Design review of a nanobody against a cupin type-2 domain-containing protein

The starting design was a 120-residue nanobody (VHH), set against a cupin type-2 domain-containing protein. Residues are numbered sequentially along each chain, not by an antibody scheme.

Target sequence: MGDTSVKKVESRHSPKGEMGQKYLASGVRLSMRLWEDEPPGEAAPATTRDYETVGFVLKGRAELHLEGQVILLNPGDSWLVPRGSSHTYKVLETFSAVEATSPPAAVHGRDEGKDAKKSQPAKA

Starting nanobody: EVQLVESGGGLVQAGGSLRLSCAASGFTVSSANSYWYRQAPGKEREWVAAILKGGTTNYADSVKGRFTISRDNSKNTVYLQMNSLKPEDTAVYYCNVRLDAGGDFGKKYWGQGTQVTVSS

In silico complex, binder last:
């Protein structure tokens, strides 16, 4: 049975993951998260995720490093990170973006390690 | 276990200087991107300065030329030298690090913060 009730999540009350991302609205098959004012920095080592991500840039600039390619993300751009692809980001100017993931990123510790789950109870 | 402990905050007259310290444990500061943030009453937390693993530094426009971020690897400590302080610099200052673990934008750890108050 589908849930037809209206659901809204205010970002200032959203739970955060260990990377500082705010977990926003979430359904069974996909969820949204917010990266708010990520500061300039070097790229972390590339990683893979057990989810597909699409994103949309709200402000700032970043590089998406995806499977050896470097793609510039400017305000208004959208991007795709396929499930299992090797990727990372390098922030060039203080960067904000919204992402949607499928399956939901906050579930089953897909973003977080054991210590983070213990210190940050799951919510949503 | 990653821990960050800020110190060096206090009350200072406009035009004065303070040096904040962020003592780190559980990781080596030379292997992390380190940041200072601040939060004034009723405002959102804002980024102030960065020192990256390779030593590159970056600053918010509002503090360029007045603030200098640095680190001492032998003491595993990150510093923020704040000169020519203004009343609008009044805030709680937080040390933040991003470790390479976790991917994407990296795992983030925060200190407890230290209060800086700049009187006119």
């Amino acid at each position: 049975m589908g849930d037809t009730s209206v659901k809204k999540v205010e970002s200032r009350h959203s739970p955060k993951g260990e990377m500082g991302q705010k977990y926003l609205a979430s359904g069974v098959r996909l969820s949204m998260r917010l990266w708010e004012d990520e500061p300039p920095g070097e790229a972390a080592p590339a990683t893979t995720r057990d989810y597909e991500t699409v994103g949309f840039v709200l402000k700032g600039r970043a590089e998406l490093h995806l499977e050896g390619q470097v793609i510039l993300l400017n305000p208004g751009d959208s991007w795709l990170v396929p499930r299992g692809s090797s990727h990372t980001y390098k922030v060039l100017e203080t960067f904000s973006a919204v992402e949607a993931t499928s399956p939901p990123a906050a579930v089953h510790g897909r973003d977080e390690g054991k210590d983070a789950k213990k210190s940050q109870p799951a919510k949503a | 276990e990653v821990q960050l402990v800020e110190s060096g905050g206090g009350l200072v007259q406009a035009g004065g200087s303070l040096r904040l310290s962020c003592a780190a444990s559980g990781f080596t500061v030379s292997s992390a991107n380190s940041y200072w943030y601040r939060q004034a009453p009723g405002k959102e937390r804002e980024w102030v300065a960065a020192i990256l693993k390779g030593g590159t530094t970056n600053y918010a426009d509002s503090v360029k030329g007045r603030f200098t971020i640095s680190r001492d690897n032998s003491k595993n400590t990150v510093y923020l030298q704040m000169n020519s302080l203004k009343p609008e610099d009044t805030a709680v200052y937080y040390c933040n690090v991003r470790l390479d673990a976790g991917g994407d934008f990296g795992k983030k750890y925060w200190g407890q913060g230290t209060q800086v108050t700049v009187s006119s």

All structures here were computed, and every statement about binding is a prediction drawn from a modelled interface, not a measurement.

The nanobody sat along the target's P39 to P45 loop. Its Y35 (CDR1) lay against target P39, framework W47 against P39 and P40, and L52 (CDR2) against G41. In CDR3, R98 hydrogen-bonded to the backbone of target E42, and D100 rested on P45.

The rest of CDR3 reached the target's strands and neighbouring loops. Binder D104 formed salt bridges with target R33 and R49, while F105 lay among several aromatic side chains. Binder K107 and K108 paired with target E18 and E38, respectively. Each variant was built on the best design so far, called the reference, and compared with it.

F105M left predicted binding essentially unchanged. At this CDR3 position, methionine touched the same target residues as phenylalanine: W35, E38, Y89, V91 and F95. A flexible hydrophobic side chain could apparently fill this largely nonpolar site about as well as a ring. The reference kept F105.

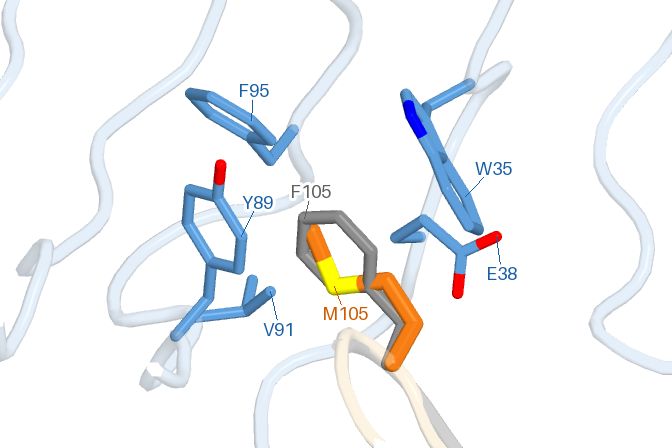
F105M beside target W35, E38, Y89, V91 and F95, with the old side chain in gray, the new one in orange and target residues in blue. These views use one predicted model apiece and draw its polar contacts as dashes; the text goes by what most predictions agree on, which may be fewer bonds.

With N33R+K53R, the modelled interaction got stronger. Binder N33 in CDR1 and K53 in CDR2 had only grazed target E42, whereas both arginines lay against it and formed hydrogen bonds with it. R53 also made a salt bridge to E42 and a hydrogen bond to the backbone of target A43. Arginine's reach and multiple donors plausibly suited an acidic loop with exposed backbone, though neither edit was tested alone. Both entered the reference.

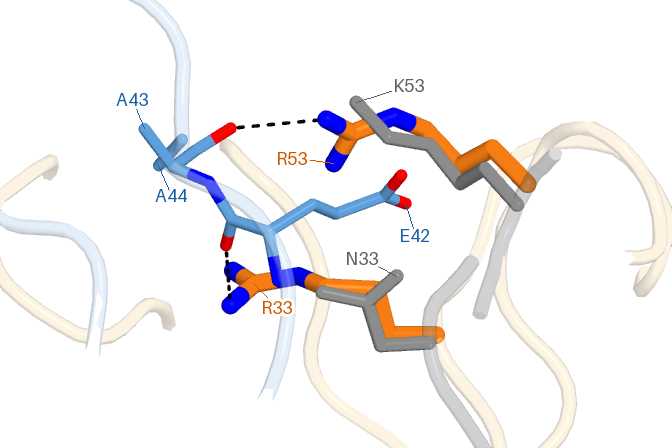
N33R and K53R with target E42, A43 and A44.

Y35S+D100F was predicted to diminish binding. Serine in CDR1 lost the tyrosine's contact with target P39, while phenylalanine in CDR3 spread over target E42 to P45. The pose shifted: binder W47 also left P39, binder R33 traded E42 for the backbone of P40, and binder D104 came close to the like charge of target D111. The broader contact at position 100 apparently did not offset these changes, and the pair was dropped.

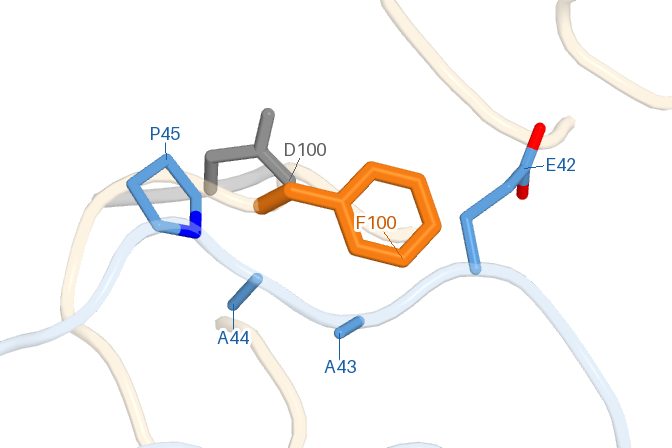
D100F with target E42, A43, A44 and P45.

G102L+K107N came out far behind in the prediction. In the reference's CDR3, the G102 backbone hydrogen-bonded to target R49 and K107 formed a salt bridge with target E18. The variant could not be placed on the target with confidence, so its contacts offered no explanation. Replacing glycine may have restricted the loop, and asparagine could not supply lysine's charge. Neither edit was kept.

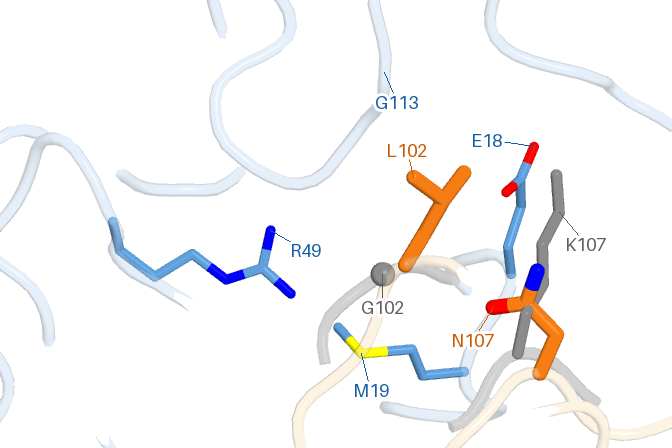
G102L and K107N with target E18, M19, R49 and G113.

The R33N+K107Y variant was predicted to bind more weakly and was set aside. Back at binder position 33, asparagine only brushed target G41 and E42, and binder R53 lost its backbone hydrogen bond to E42. Y107 touched target E18, M19, E112 and G113 and hydrogen-bonded to R49 and the backbones of D111 and G113, but gave up the E18 salt bridge. More contacts did not make a better design, perhaps because the lost ones mattered more.

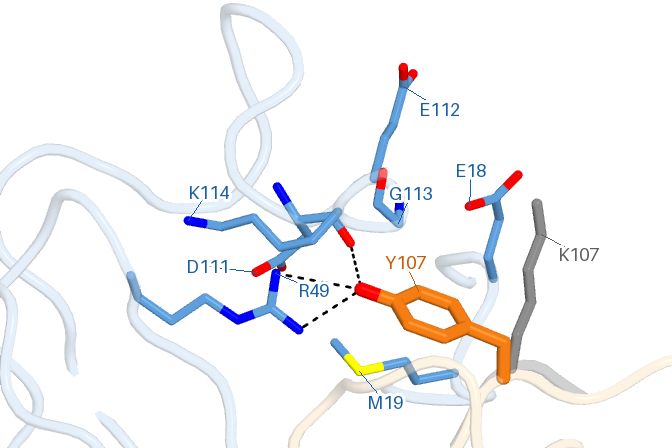
K107Y with target E18, M19, R49 and D111 to K114.

For G102E+K107D, predicted binding was sharply reduced. No reliable pose emerged to show what became of the G102 hydrogen bond to target R49 or the K107 salt bridge to target E18. Aspartate would be expected to repel E18, and glutamate, like leucine before it, removed glycine's backbone freedom. Either could have been responsible, and the reference retained both original residues.

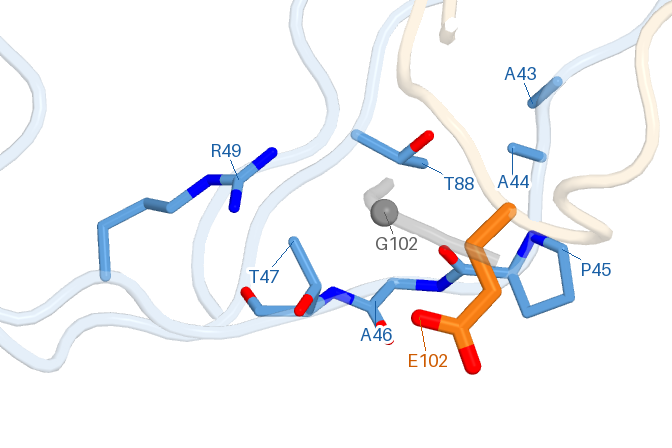
G102E, with the variant laid onto the earlier design's pose, near target A43 to T47, R49 and T88.

D100M weakened the modelled interaction. Methionine rested on target A44 and P45 just as aspartate had, while binder R53 lost its hydrogen bond to the A43 backbone. A greasier side chain thus found no new partner. The aspartate may have helped position the nanobody's nearby basic residues, although the target contacts did not establish that. D100 stayed.

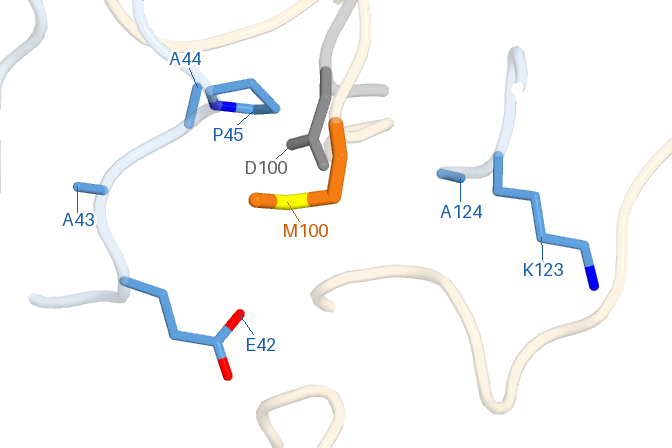
D100M with target E42 to P45, K123 and A124.

Y35L+D100I was predicted to diminish binding greatly and was discarded. It replaced the binder's ring on target P39 and its aspartate on A44 and P45 with branched aliphatic side chains, and the resulting placement was too uncertain to read. The outcome agreed with the earlier losses at these positions without showing which edit cost more.

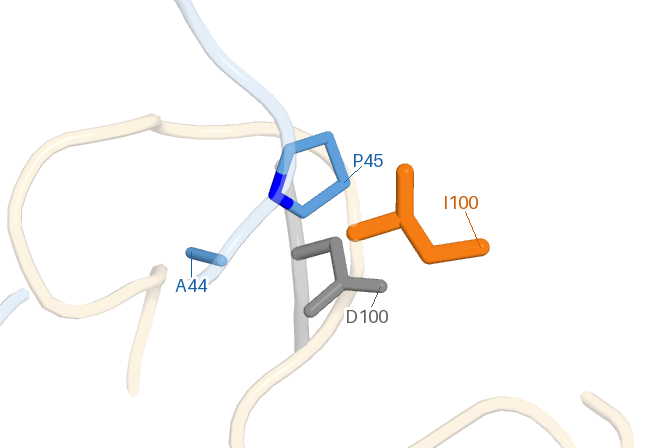
D100I with target A44 and P45.

L52Y was predicted to boost binding. In CDR2, leucine had by now been touching target G41 and E42. Tyrosine kept both, extended onto P40 and hydrogen-bonded to its backbone. A flat ring with a polar tip probably suited this proline and glycine stretch, where the main chain is easy to reach. As a lone edit it could be credited directly, and it joined the reference.

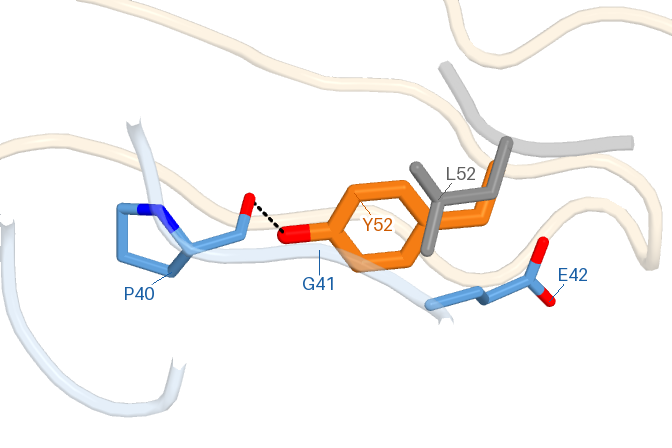
L52Y with target P40, G41 and E42.

With A50I+R53K, the modelled interaction became much weaker. Binder A50 in CDR2 had made no lasting contact, and isoleucine only skimmed target P40 and G41. Lysine still lay against target E42 but lost arginine's salt bridge and hydrogen bonds, and binder Y52 lost its bond to P40. Positive charge alone seemed insufficient at position 53, though the bulkier isoleucine may also have disturbed CDR2. The reference did not change.

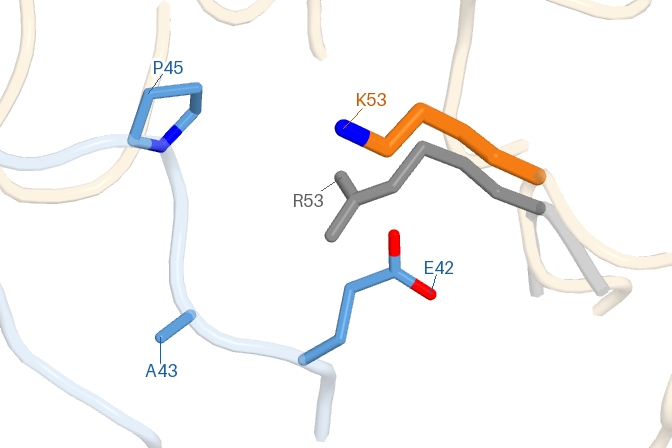
R53K with target E42, A43 and P45.

R33L+Y35F came out ahead in the prediction. In CDR1, leucine gave up arginine's hydrogen bond to the target E42 backbone but lay against both G41 and E42. Phenylalanine stayed on target P39, shedding a hydrogen bond that tyrosine had been making to the P40 backbone. Binder R98 left target E38 and P39 and regained its bond to the E42 backbone, and K108 recovered one to the backbone of target M19. Close packing in CDR1 seemed sufficient when R98 supplied the polar contact. The two edits were carried forward together, their separate effects unknown.

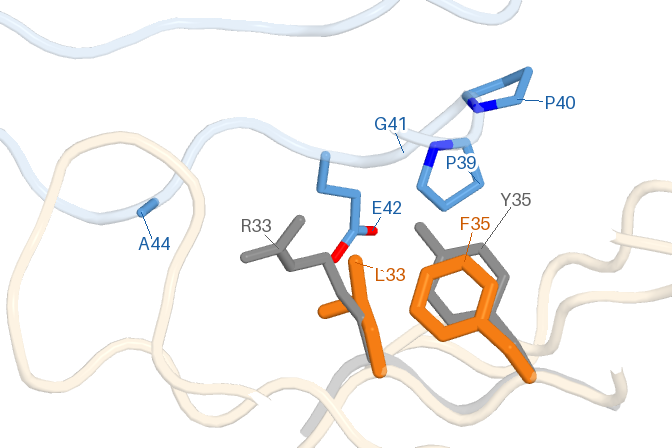
R33L and Y35F with target P39 to E42 and A44.

D104A reduced predicted binding severely. The CDR3 aspartate had formed salt bridges with target R33 and R49, hydrogen-bonded to H87 and packed against M19, W35 and Y89. Alanine retained only faint contact with M19 and Y89, and binder L33 and R53 also lost contacts on the target loop. This single edit suggested that an acid facing the target's basic patch was a main anchor, and D104 remained.

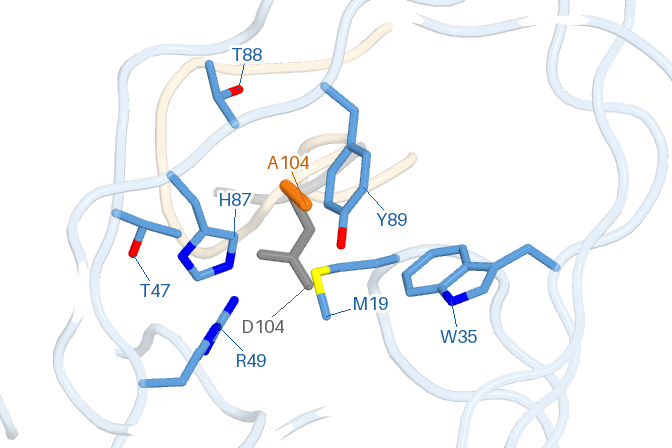
D104A with target M19, W35, T47, R49, H87, T88 and Y89.

The N58S variant was predicted to bind more weakly. Binder N58 in CDR2 had been only marginally in touch with target P40, and the shorter serine made no steady contact. Elsewhere, binder L33 came off target G41 and binder D104 off target W35. So small a local change did not readily explain the result, though a subtle reseating was possible. N58 was retained.

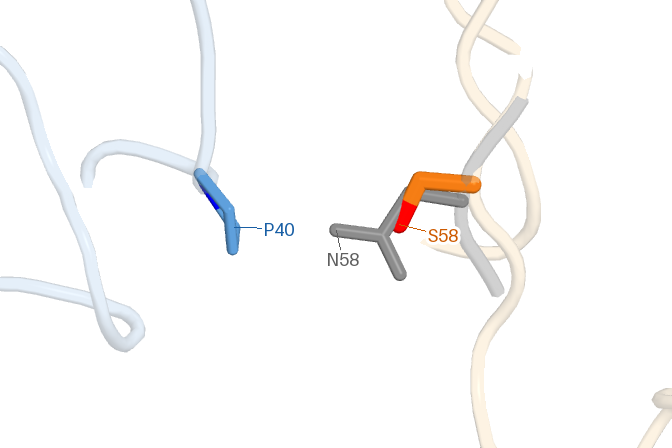
N58S with target P40.

G106Y fell far behind in the prediction and was not adopted. The CDR3 glycine had scarcely reached target E18 and M19, and with tyrosine there the complex had no trustworthy pose. Lying between binder F105 and K107, glycine may have permitted a turn or a tight fit that a large ring could not.

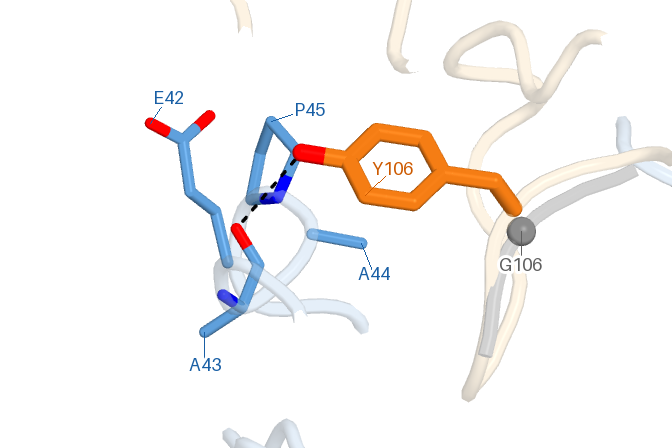
G106Y with target E42, A43, A44 and P45.

D104E improved predicted binding. Glutamate kept the salt bridge to target R49 and the hydrogen bond to H87, and packed against T47, H87, T88 and Y89. It gave up aspartate's salt bridge to target R33 and its contacts with M19 and W35. Binder F105 gained target M19 and left V91, while G102 lost its bond to R49 and R53 its packing on E42. Set beside the alanine result, this suggested that the site needed an acid and that the longer one fitted better. The edit was kept.

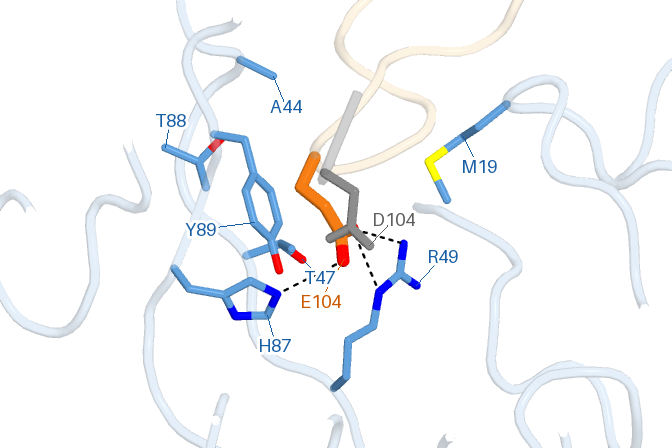
D104E with target M19, A44, T47, R49, H87, T88 and Y89.

That variant was the best design overall, carrying N33L, Y35F, L52Y, K53R and D104E. It was predicted to bind far more tightly than the start, with a confidently modelled interface.

Final nanobody: EVQLVESGGGLVQAGGSLRLSCAASGFTVSSALSFWYRQAPGKEREWVAAIYRGGTTNYADSVKGRFTISRDNSKNTVYLQMNSLKPEDTAVYYCNVRLDAGGEFGKKYWGQGTQVTVSS

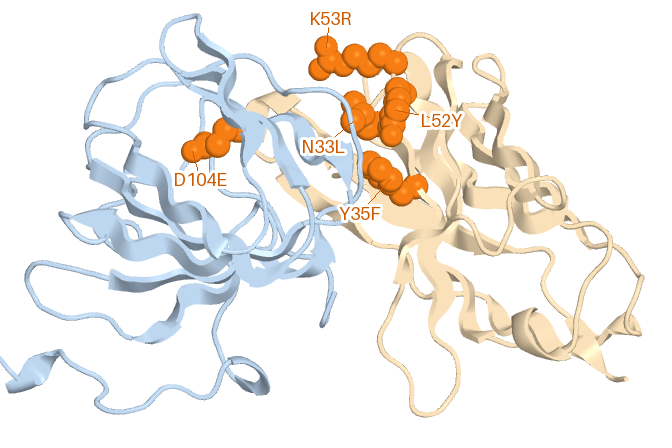
The whole final complex, with the target in pale blue, the binder in pale orange and side chains that differ from the start as orange spheres.

Against this target, the predictions favored a CDR3 anchored by an acid at binder position 104, preferably glutamate, facing target R49 and H87. Beside it they favored a sizeable hydrophobic side chain at 105, phenylalanine or methionine, against target W35 and Y89. Binder K107 and K108 complemented target E18 and E38 in the best design, although K107 was changed only alongside other edits and K108 never was.

Along the target's P39 to P45 loop, the predictions favored aromatic rings on the prolines and hydrogen bonds to exposed backbone: binder F35 and the unedited W47 at P39, Y52 at P40, and the unedited R98 at E42. Leucine at binder position 33 and arginine at 53 were also favored, on evidence from paired edits. The changes to avoid were removing the acid at 104, making D100 hydrophobic, shortening N58 and putting bulk at G106. With less certainty, because the edits came in pairs, the predictions also argued against losing the ring at 35, combining a bulkier residue at 50 with lysine at 53, and replacing G102 together with K107.